Side-chain changes in a minibinder for CGI121

A tyrosine on a helix near the C-terminus of CGI121 offers a broad aromatic face amid leucines, small polar residues and scattered charges. This protein, an EKC/KEOPS complex subunit from Euplotes crassus, was the target for a helical minibinder of 93 residues.

Target sequence: MEEVRLSSTQFEGYHLAMSLYKVTDEANAVKVQEQLQKAVAEHKDSFCIINPEFVVTVLQVSLGVHKALHHLKHNKMRTESLNTEILYNLHPAHTITKCLDTMGLKSIKKGFLAVIISKEGQDAPLIPDLEHVERQDINDLSDYTDVVKMKELYDIPDEVMEFERGFSSEVYSTLALKNN

Starting binder sequence: LSLEELEEEEEELEREELEEKLEKLLVAIDQFYDSIDDEEFEEEFKTNFKRIFRTSNDMRELYADLEELAEEFEERYEELEEEEEEEEEEEEG

The predicted pose of the binder on its target:
Amino acid sequence: MEEVRLSSTQFEGYHLAMSLYKVTDEANAVKVQEQLQKAVAEHKDSFCIINPEFVVTVLQVSLGVHKALHHLKHNKMRTESLNTEILYNLHPAHTITKCLDTMGLKSIKKGFLAVIISKEGQDAPLIPDLEHVERQDINDLSDYTDVVKMKELYDIPDEVMEFERGFSSEVYSTLALKNN
Amino acid sequence: LSLEELEEEEEELEREELEEKLEKLLVAIDQFYDSIDDEEFEEEFKTNFKRIFRTSNDMRELYADLEELAEEFEERYEELEEEEEEEEEEEEG
Repeated sequence: MEEVRLSSTQFEGYHLAMSLYKVTDEANAVKVQEQLQKAVAEHKDSFCIINPEFVVTVLQVSLGVHKALHHLKHNKMRTESLNTEILYNLHPAHTITKCLDTMGLKSIKKGFLAVIISKEGQDAPLIPDLEHVERQDINDLSDYTDVVKMKELYDIPDEVMEFERGFSSEVYSTLALKNN
Repeated sequence: LSLEELEEEEEELEREELEEKLEKLLVAIDQFYDSIDDEEFEEEFKTNFKRIFRTSNDMRELYADLEELAEEFEERYEELEEEEEEEEEEEEG
């Protein structure tokens, strides 16, 4: 399992692990969703499955997680659980169901990002044994990004797309400044 | 470890440190932005924040520019709040 750890002295006592998975045959996406459903429901504050079509980089995910932990600490959560709060923070809309439908488990097709958040001294949930998936290098995350769908979702002008890092910068800045 | 391996390890640590600092800065900026209760001020901050993301050439420049933006706007917002408190006290007195 490749892990990406948050350098989170601001949130001492939490560890973040990220793992990228390919769904080996898209026809089995529903079976993959079913295998993960119990773990997501049982580990609402520690296990999050993210649709990588709408993810640009690990930094985007780290920001979403950090914002969710901040909301939890200060009683500013918009949603009822940490995993749904992360999904909410990774989408530009303010409609909870729209955020969850776009970013969450039921929308995965070609792959998924599994995020585990554990408090120091507590057992982290284990990723279940999964059929029809292959572990991927986290550095391949951009292979799963749907630039066309994201450009439309964030309403990014064509001229911004022509600047180096214009696409990713627009995504980051929109999410960083999203109010509850 | 060879000299080349030591240099590569040092570069990786520096990049990791910069990424951590940027993450913390962005969280702090989000907290500040969420606290703004003035529509014109909020829009001005948002416009400048997005411009910095578009124009920065690397992560070090991005961090420096965002830190400068945050310091400037936090100071300006604090002054705005102090002026409003003084005006309210004068009207009540």

All structures and changes in binding were computed, and none was confirmed by measurement. Each mutant was built on and compared with the reference, the best design up to that point. The first reference was the starting binder, which could not be placed on the target with confidence. Residues belong to the binder unless assigned to the target.

Mutant 1. Aspartate in place of Glu23 (helix 1), with glutamine in place of Arg54 (helix 2), was predicted to leave binding about unchanged. One change shortened an acid and the other removed a positive charge, but the binding mode remained uncertain. The reference was kept.

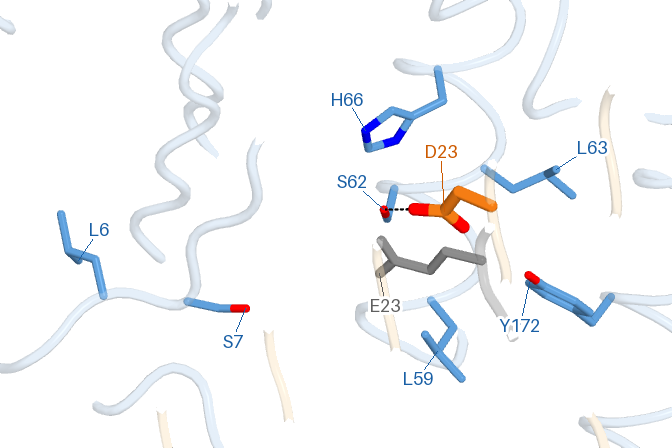
Aspartate in place of Glu23 near target Leu59, Ser62, Leu63 and His66, with the old side chain gray, the new one orange and target residues blue. The close-ups each come from a single predicted structure, whose polar contacts are dashed; the text goes by what most predictions agree on, which may be fewer bonds.

Mutant 2. Glutamine in place of Phe45 and tyrosine in place of Arg54, both in helix 2, were computed to be harmful to binding. Neither design had a reliable placement, so contacts could not explain the loss. The pair was discarded.

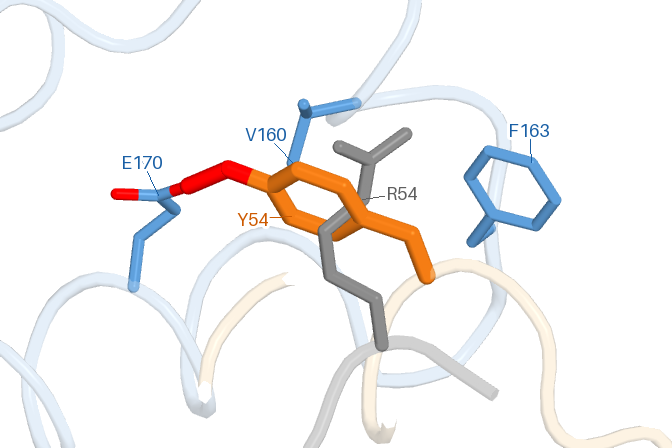
Tyrosine in place of Arg54, with target Val160, Phe163 and Glu170.

Mutant 3. Leucine in place of Glu23 (helix 1) and methionine in place of Leu62 (helix 3) made a far better predicted binder. A defined interface emerged, with Leu23 resting against target Leu59, Ser62, Leu63 and His66. Met62 made no lasting contact. Leucine probably suited this partly hydrophobic patch better than an acid, which is costly to bury, although the changes were not tested separately. This mutant became the reference.

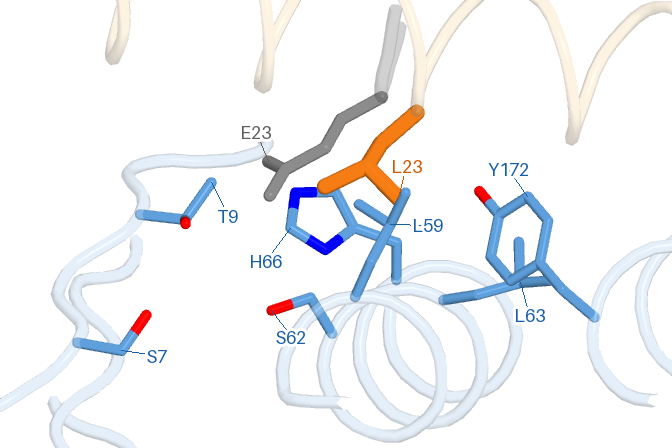
Leucine in place of Glu23, with target Leu59, Ser62, Leu63 and His66.

Mutant 4. Threonine in place of Ile29 and methionine in place of Tyr33 (helix 1), with arginine in place of Lys50 (helix 2), enhanced the modelled affinity. Position 29 remained at the fringe, and Met33 lay against target Leu177 as tyrosine had. Arg50 kept the lysine's salt bridge to target Glu170 and hydrogen bonds to Ser173 and Thr174, and also reached Leu177, as Phe45 now did. Tighter enclosure of that leucine may have outweighed the loss of Glu20's hydrogen bond to target His66 and Val27's contact with target Lys67. All three changes entered the reference.

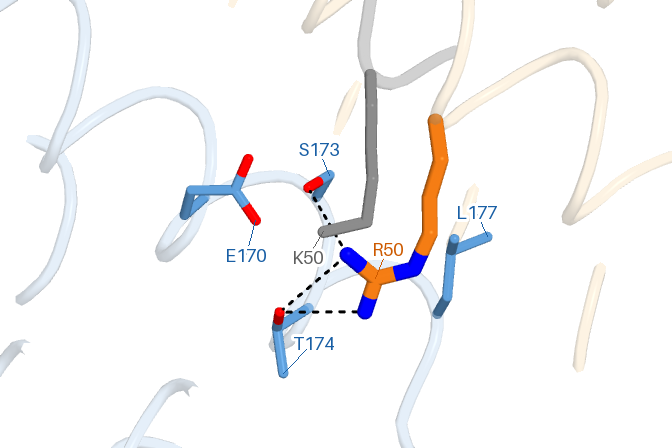
Arginine in place of Lys50, with target Glu170, Ser173, Thr174 and Leu177.

Mutant 5. Methionine in place of Leu26 and leucine in place of Ala28 (helix 1), with arginine in place of Lys46 (helix 2), were a large predicted setback. Met26 still met target Leu63, Tyr172 and Ala176, Leu28 only grazed target Gln10, and Arg46 added a hydrogen bond to the backbone of target Leu177. Phe45 lost its hold on that leucine, but the contacts hardly explained so large a drop. The reference stood.

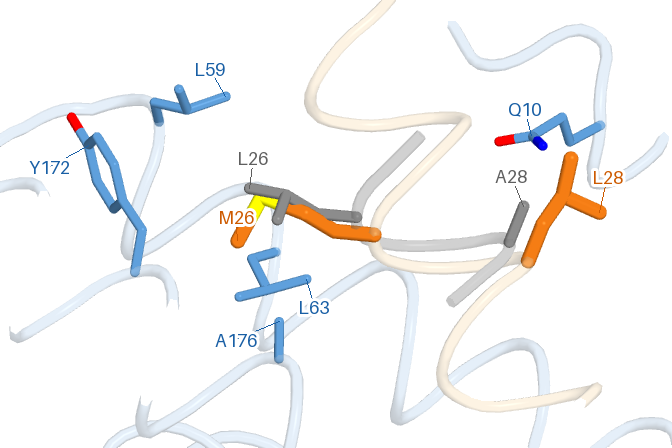
Methionine in place of Leu26 and leucine in place of Ala28, with target Gln10, Leu63, Tyr172 and Ala176.

Mutant 6. Methionine in place of Leu23 and lysine in place of Gln31 (helix 1), with histidine in place of Phe53 (helix 2), were predicted to weaken binding greatly. Met23 kept the leucine's partners, while Lys31 lacked the glutamine's hydrogen bond to target His70. His53 bonded to the backbone of target Ser169 but no longer touched Tyr172. That bond and a new contact between Arg54 and target Glu170 apparently failed to compensate, and the mutant was dropped.

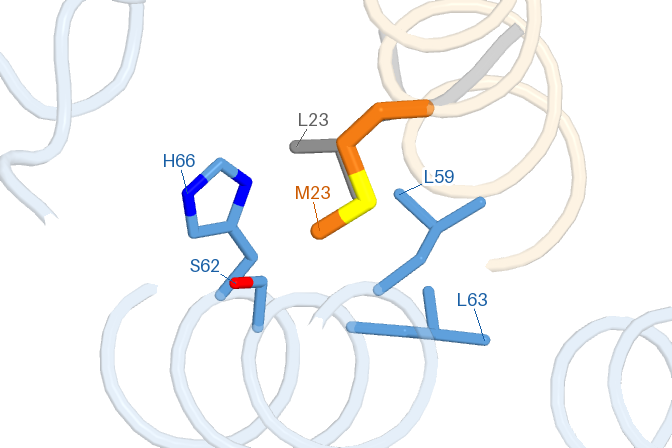
Methionine in place of Leu23, with target Leu59, Ser62, Leu63 and His66.

Mutant 7. Alanine in place of Leu26 and asparagine in place of Asp34 (helix 1), with tyrosine in place of Phe53 (helix 2), were harmful to computed binding. Ala26 scarcely reached target Leu63, Tyr172 and Ala176, plausibly leaving a gap. Asn34 engaged target Asn179 and Asn180 more closely than aspartate had, and Tyr53 preserved its ring's contacts. Lys24 gained a hydrogen bond to target Thr9, while Gln31 lost its bond to target His70. None of the changes was kept.

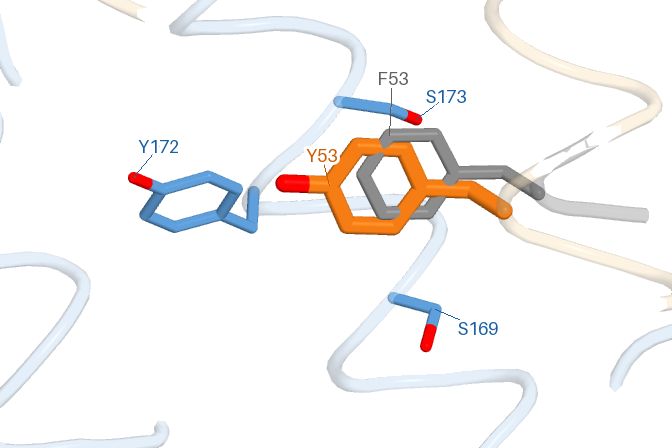
Tyrosine in place of Phe53, with target Ser169, Tyr172 and Ser173.

Mutant 8. Glutamate in place of Asp30 (helix 1) and phenylalanine in place of Lys46 (helix 2) made a much poorer predicted binder. Aspartate had formed a salt bridge with target Lys67 and a hydrogen bond with Asn179. Glutamate made neither, lying against Lys67 and Ala176, where it may have been too long. Phe46 met target Ser173 as well as Leu177, but Phe45 lost the latter. Asp34 gained a salt bridge to target Lys76. The reference was retained.

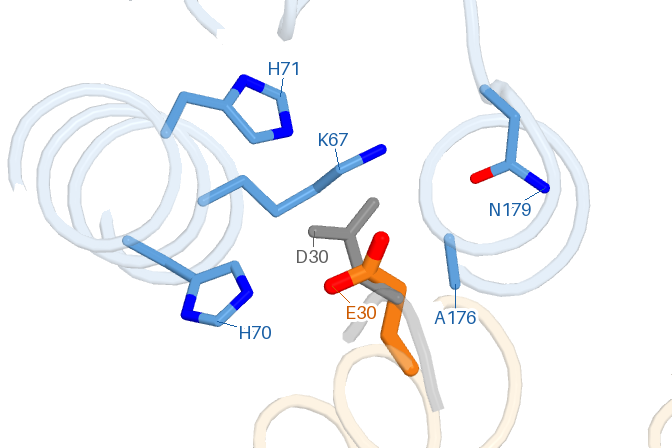
Glutamate in place of Asp30, with target Lys67, Ala176 and Asn179.

Mutant 9. Glutamine in place of Met33 (helix 1) and isoleucine in place of Phe45 (helix 2) sharply reduced the modelled affinity. Both original residues had pressed against target Leu177, whereas polar Gln33 only brushed it and the shorter Ile45 lost steady contact. Phe49 also left target Ser173, and the Ser56 backbone lost a hydrogen bond to target Arg165. Uncovering Leu177 was a likely cost, and the pair was set aside.

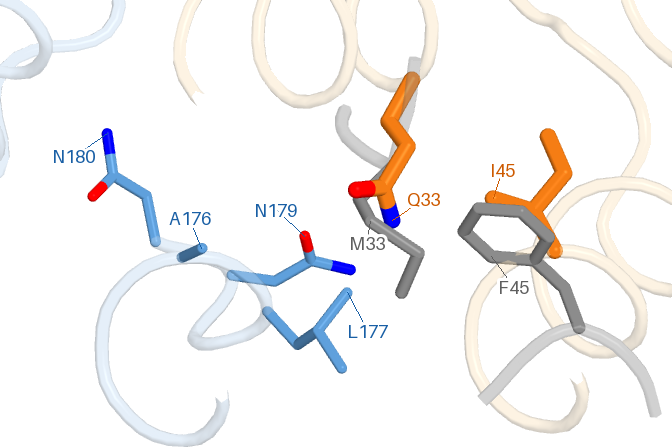
Glutamine in place of Met33 and isoleucine in place of Phe45, with target Ala176, Leu177 and Asn179.

Mutant 10. Isoleucine in place of Leu22 and leucine in place of Gln31, both in helix 1, were a major setback in the predictions. Isoleucine, which branches nearer the backbone, lost the contact with target Tyr172. Leu31 touched target His70 but could not hydrogen-bond to it, and Phe45 left target Leu177. The thinner packing may have been responsible. The reference remained.

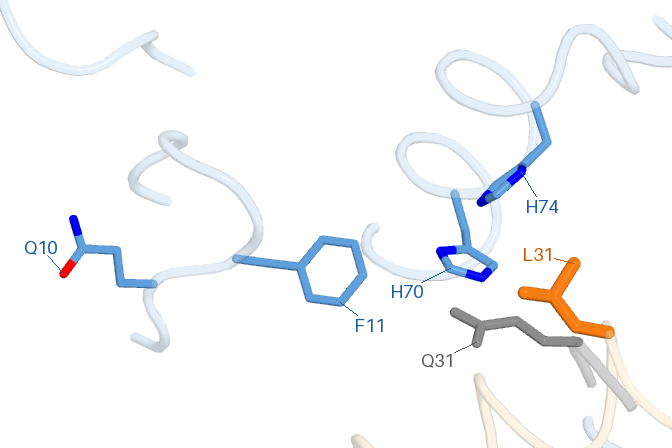
Leucine in place of Gln31, with target Gln10, Phe11, His70 and His74.

Mutant 11. Phenylalanine in place of Leu23 and glutamine in place of Ala28, both in helix 1, were predicted to have little effect on binding. The ring kept the leucine's partners and extended to target Phe11 and His66, while position 28 stayed clear of the target. Position 23 thus seemed to tolerate a larger hydrophobic group, but extra contacts brought no evident gain, and the reference was kept.

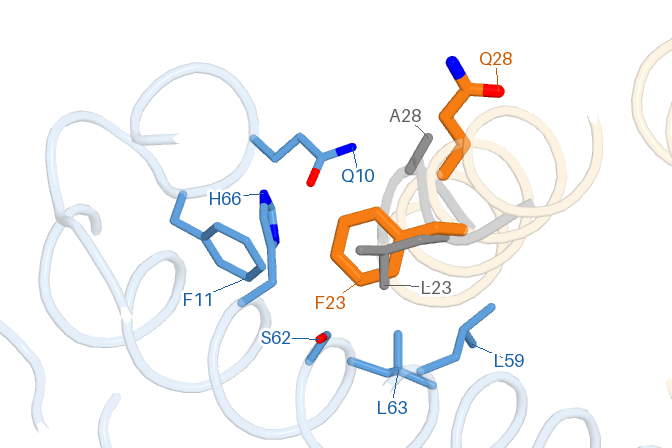
Phenylalanine in place of Leu23 and glutamine in place of Ala28, with target Phe11, Leu59, Leu63 and His66.

Mutant 12. Alanine in place of Val27 (helix 1) was very harmful to predicted binding. Valine had touched target Gln10 and His66, but alanine reached only His66, and Phe45 again left target Leu177. This lone change suggested that valine's branched bulk helped to seat the helix. Valine was retained.

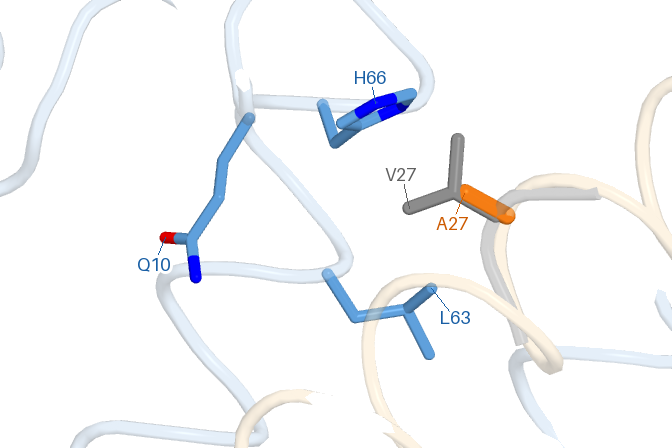
Alanine in place of Val27, with target Gln10, Leu63 and His66.

Mutant 13. Alanine in place of Arg15 and leucine in place of Asp30, both in helix 1, made a far poorer binder in the model. Position 15 had no steady contact before or after. Leu30 lay against target Lys67 and Ala176 without the aspartate's polar bonds. Leu26 lost target Leu63 and Ala176, and Gln31 its hydrogen bond, as though the bulkier side chain had displaced the helix. The mutant was discarded.

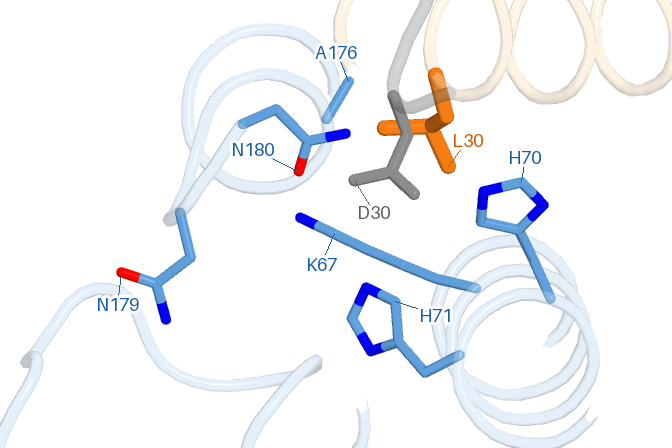
Leucine in place of Asp30, with target Lys67, Ala176 and Asn179.

Mutant 14. Serine in place of Asp30 (helix 1) enhanced the predicted affinity. Like glutamate and leucine, it touched target Lys67 and Ala176 and gave up the salt bridge, so that bridge was evidently dispensable and small size probably mattered more. Asp34 gained hydrogen bonds to target His71 and the backbone of Asn180, although Gln31 lost its bond to target His70. This mutant became the reference.

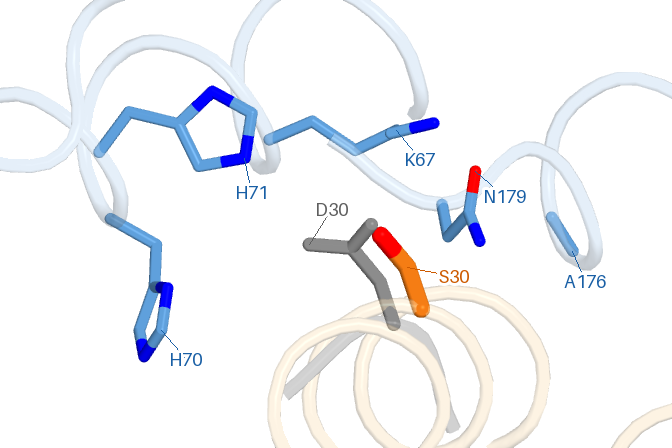
Serine in place of Asp30, with target Lys67, His71, Ala176 and Asn179.

Mutant 15. Phenylalanine in place of Leu26 and methionine in place of Gln31 (helix 1), with leucine in place of Phe45 (helix 2), were a severe computed setback. Phe26 kept target Tyr172 and Ala176 but lost Leu63, while Met31 touched target His70 as glutamine had. Leu45 fell away from target Leu177, and Leu22 from Tyr172. Hydrophobic character alone apparently did not preserve the fit, and the reference stood.

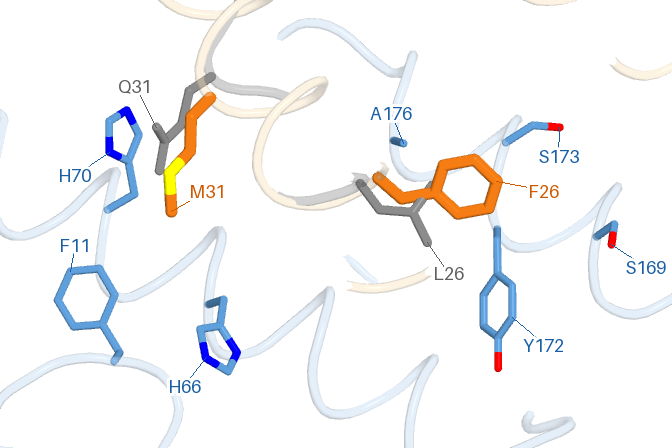
Phenylalanine in place of Leu26 and methionine in place of Gln31, with target His70, Tyr172 and Ala176.

Mutant 16. Phenylalanine in place of Leu26 (helix 1), on its own, was predicted to weaken binding. The ring retained target Leu63, Tyr172 and Ala176, and Ser30 gained hydrogen bonds to target Lys67 and the backbones of Ala176 and Lys178. However, Leu22 lost Tyr172, Ser30 its packing against Ala176, and Asp34 its bond to target His71. The ring probably shifted its neighbors. The milder decline suggested that the other changes in mutant 15 had added harm. Leucine was kept.

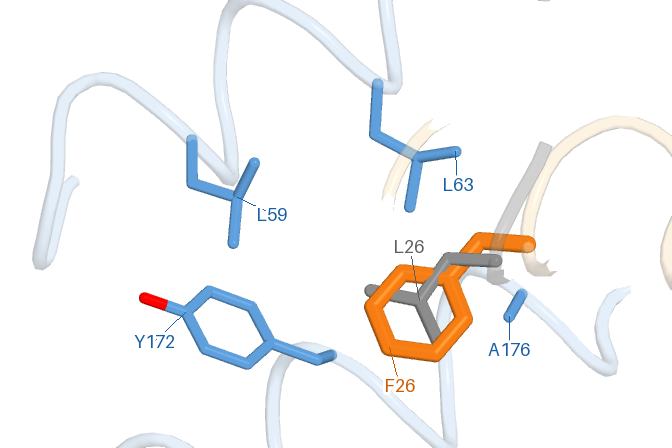
Phenylalanine in place of Leu26, with target Leu59, Leu63, Tyr172 and Ala176.

The best design was mutant 14, which differed from the start by Leu23, Thr29, Ser30, Met33, Arg50 and Met62. It had a confidently modelled interface and was predicted to bind far better than the starting binder.

Final binder sequence: LSLEELEEEEEELEREELEEKLLKLLVATSQFMDSIDDEEFEEEFKTNFRRIFRTSNDMREMYADLEELAEEFEERYEELEEEEEEEEEEEEG

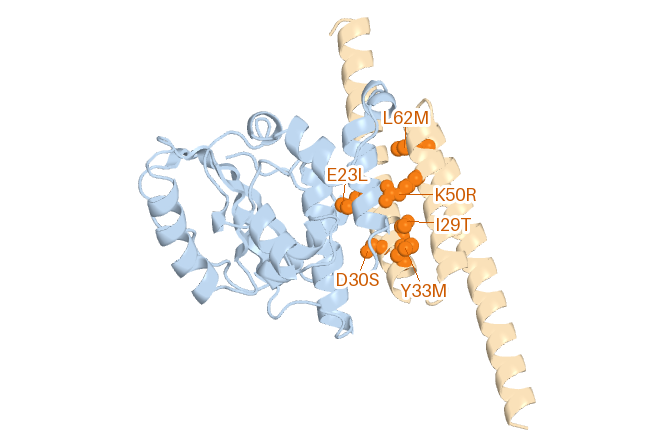
The final complex, with the target pale blue, the binder pale orange and side chains that differ from the start as orange spheres.

The predictions favored close hydrophobic packing along helix 1: leucine or phenylalanine at position 23 against target Leu59 and Leu63, leucines at 22 and 26 against target Tyr172, and valine at 27 against target His66. Position 30 did best with a small serine beside target Lys67 and Ala176, followed by polar Gln31 and Asp34 facing target His70 and His71.

They also favored enclosing target Leu177 with Met33, Phe45, Lys46, Phe49 and Arg50. At the margins, Phe53 covered target Ser169 and Ser173, Arg50 and Arg54 paired with target Glu170, and Glu42 hydrogen-bonded to target Asn179.

Single changes argued against alanine at 27 and phenylalanine at 26. Less directly, combined changes argued against an acid at 23, glutamate or leucine at 30, and residues at 33 and 45 that left target Leu177 uncovered. Throughout, a fit that preserved neighboring contacts appeared to matter more than an added bond.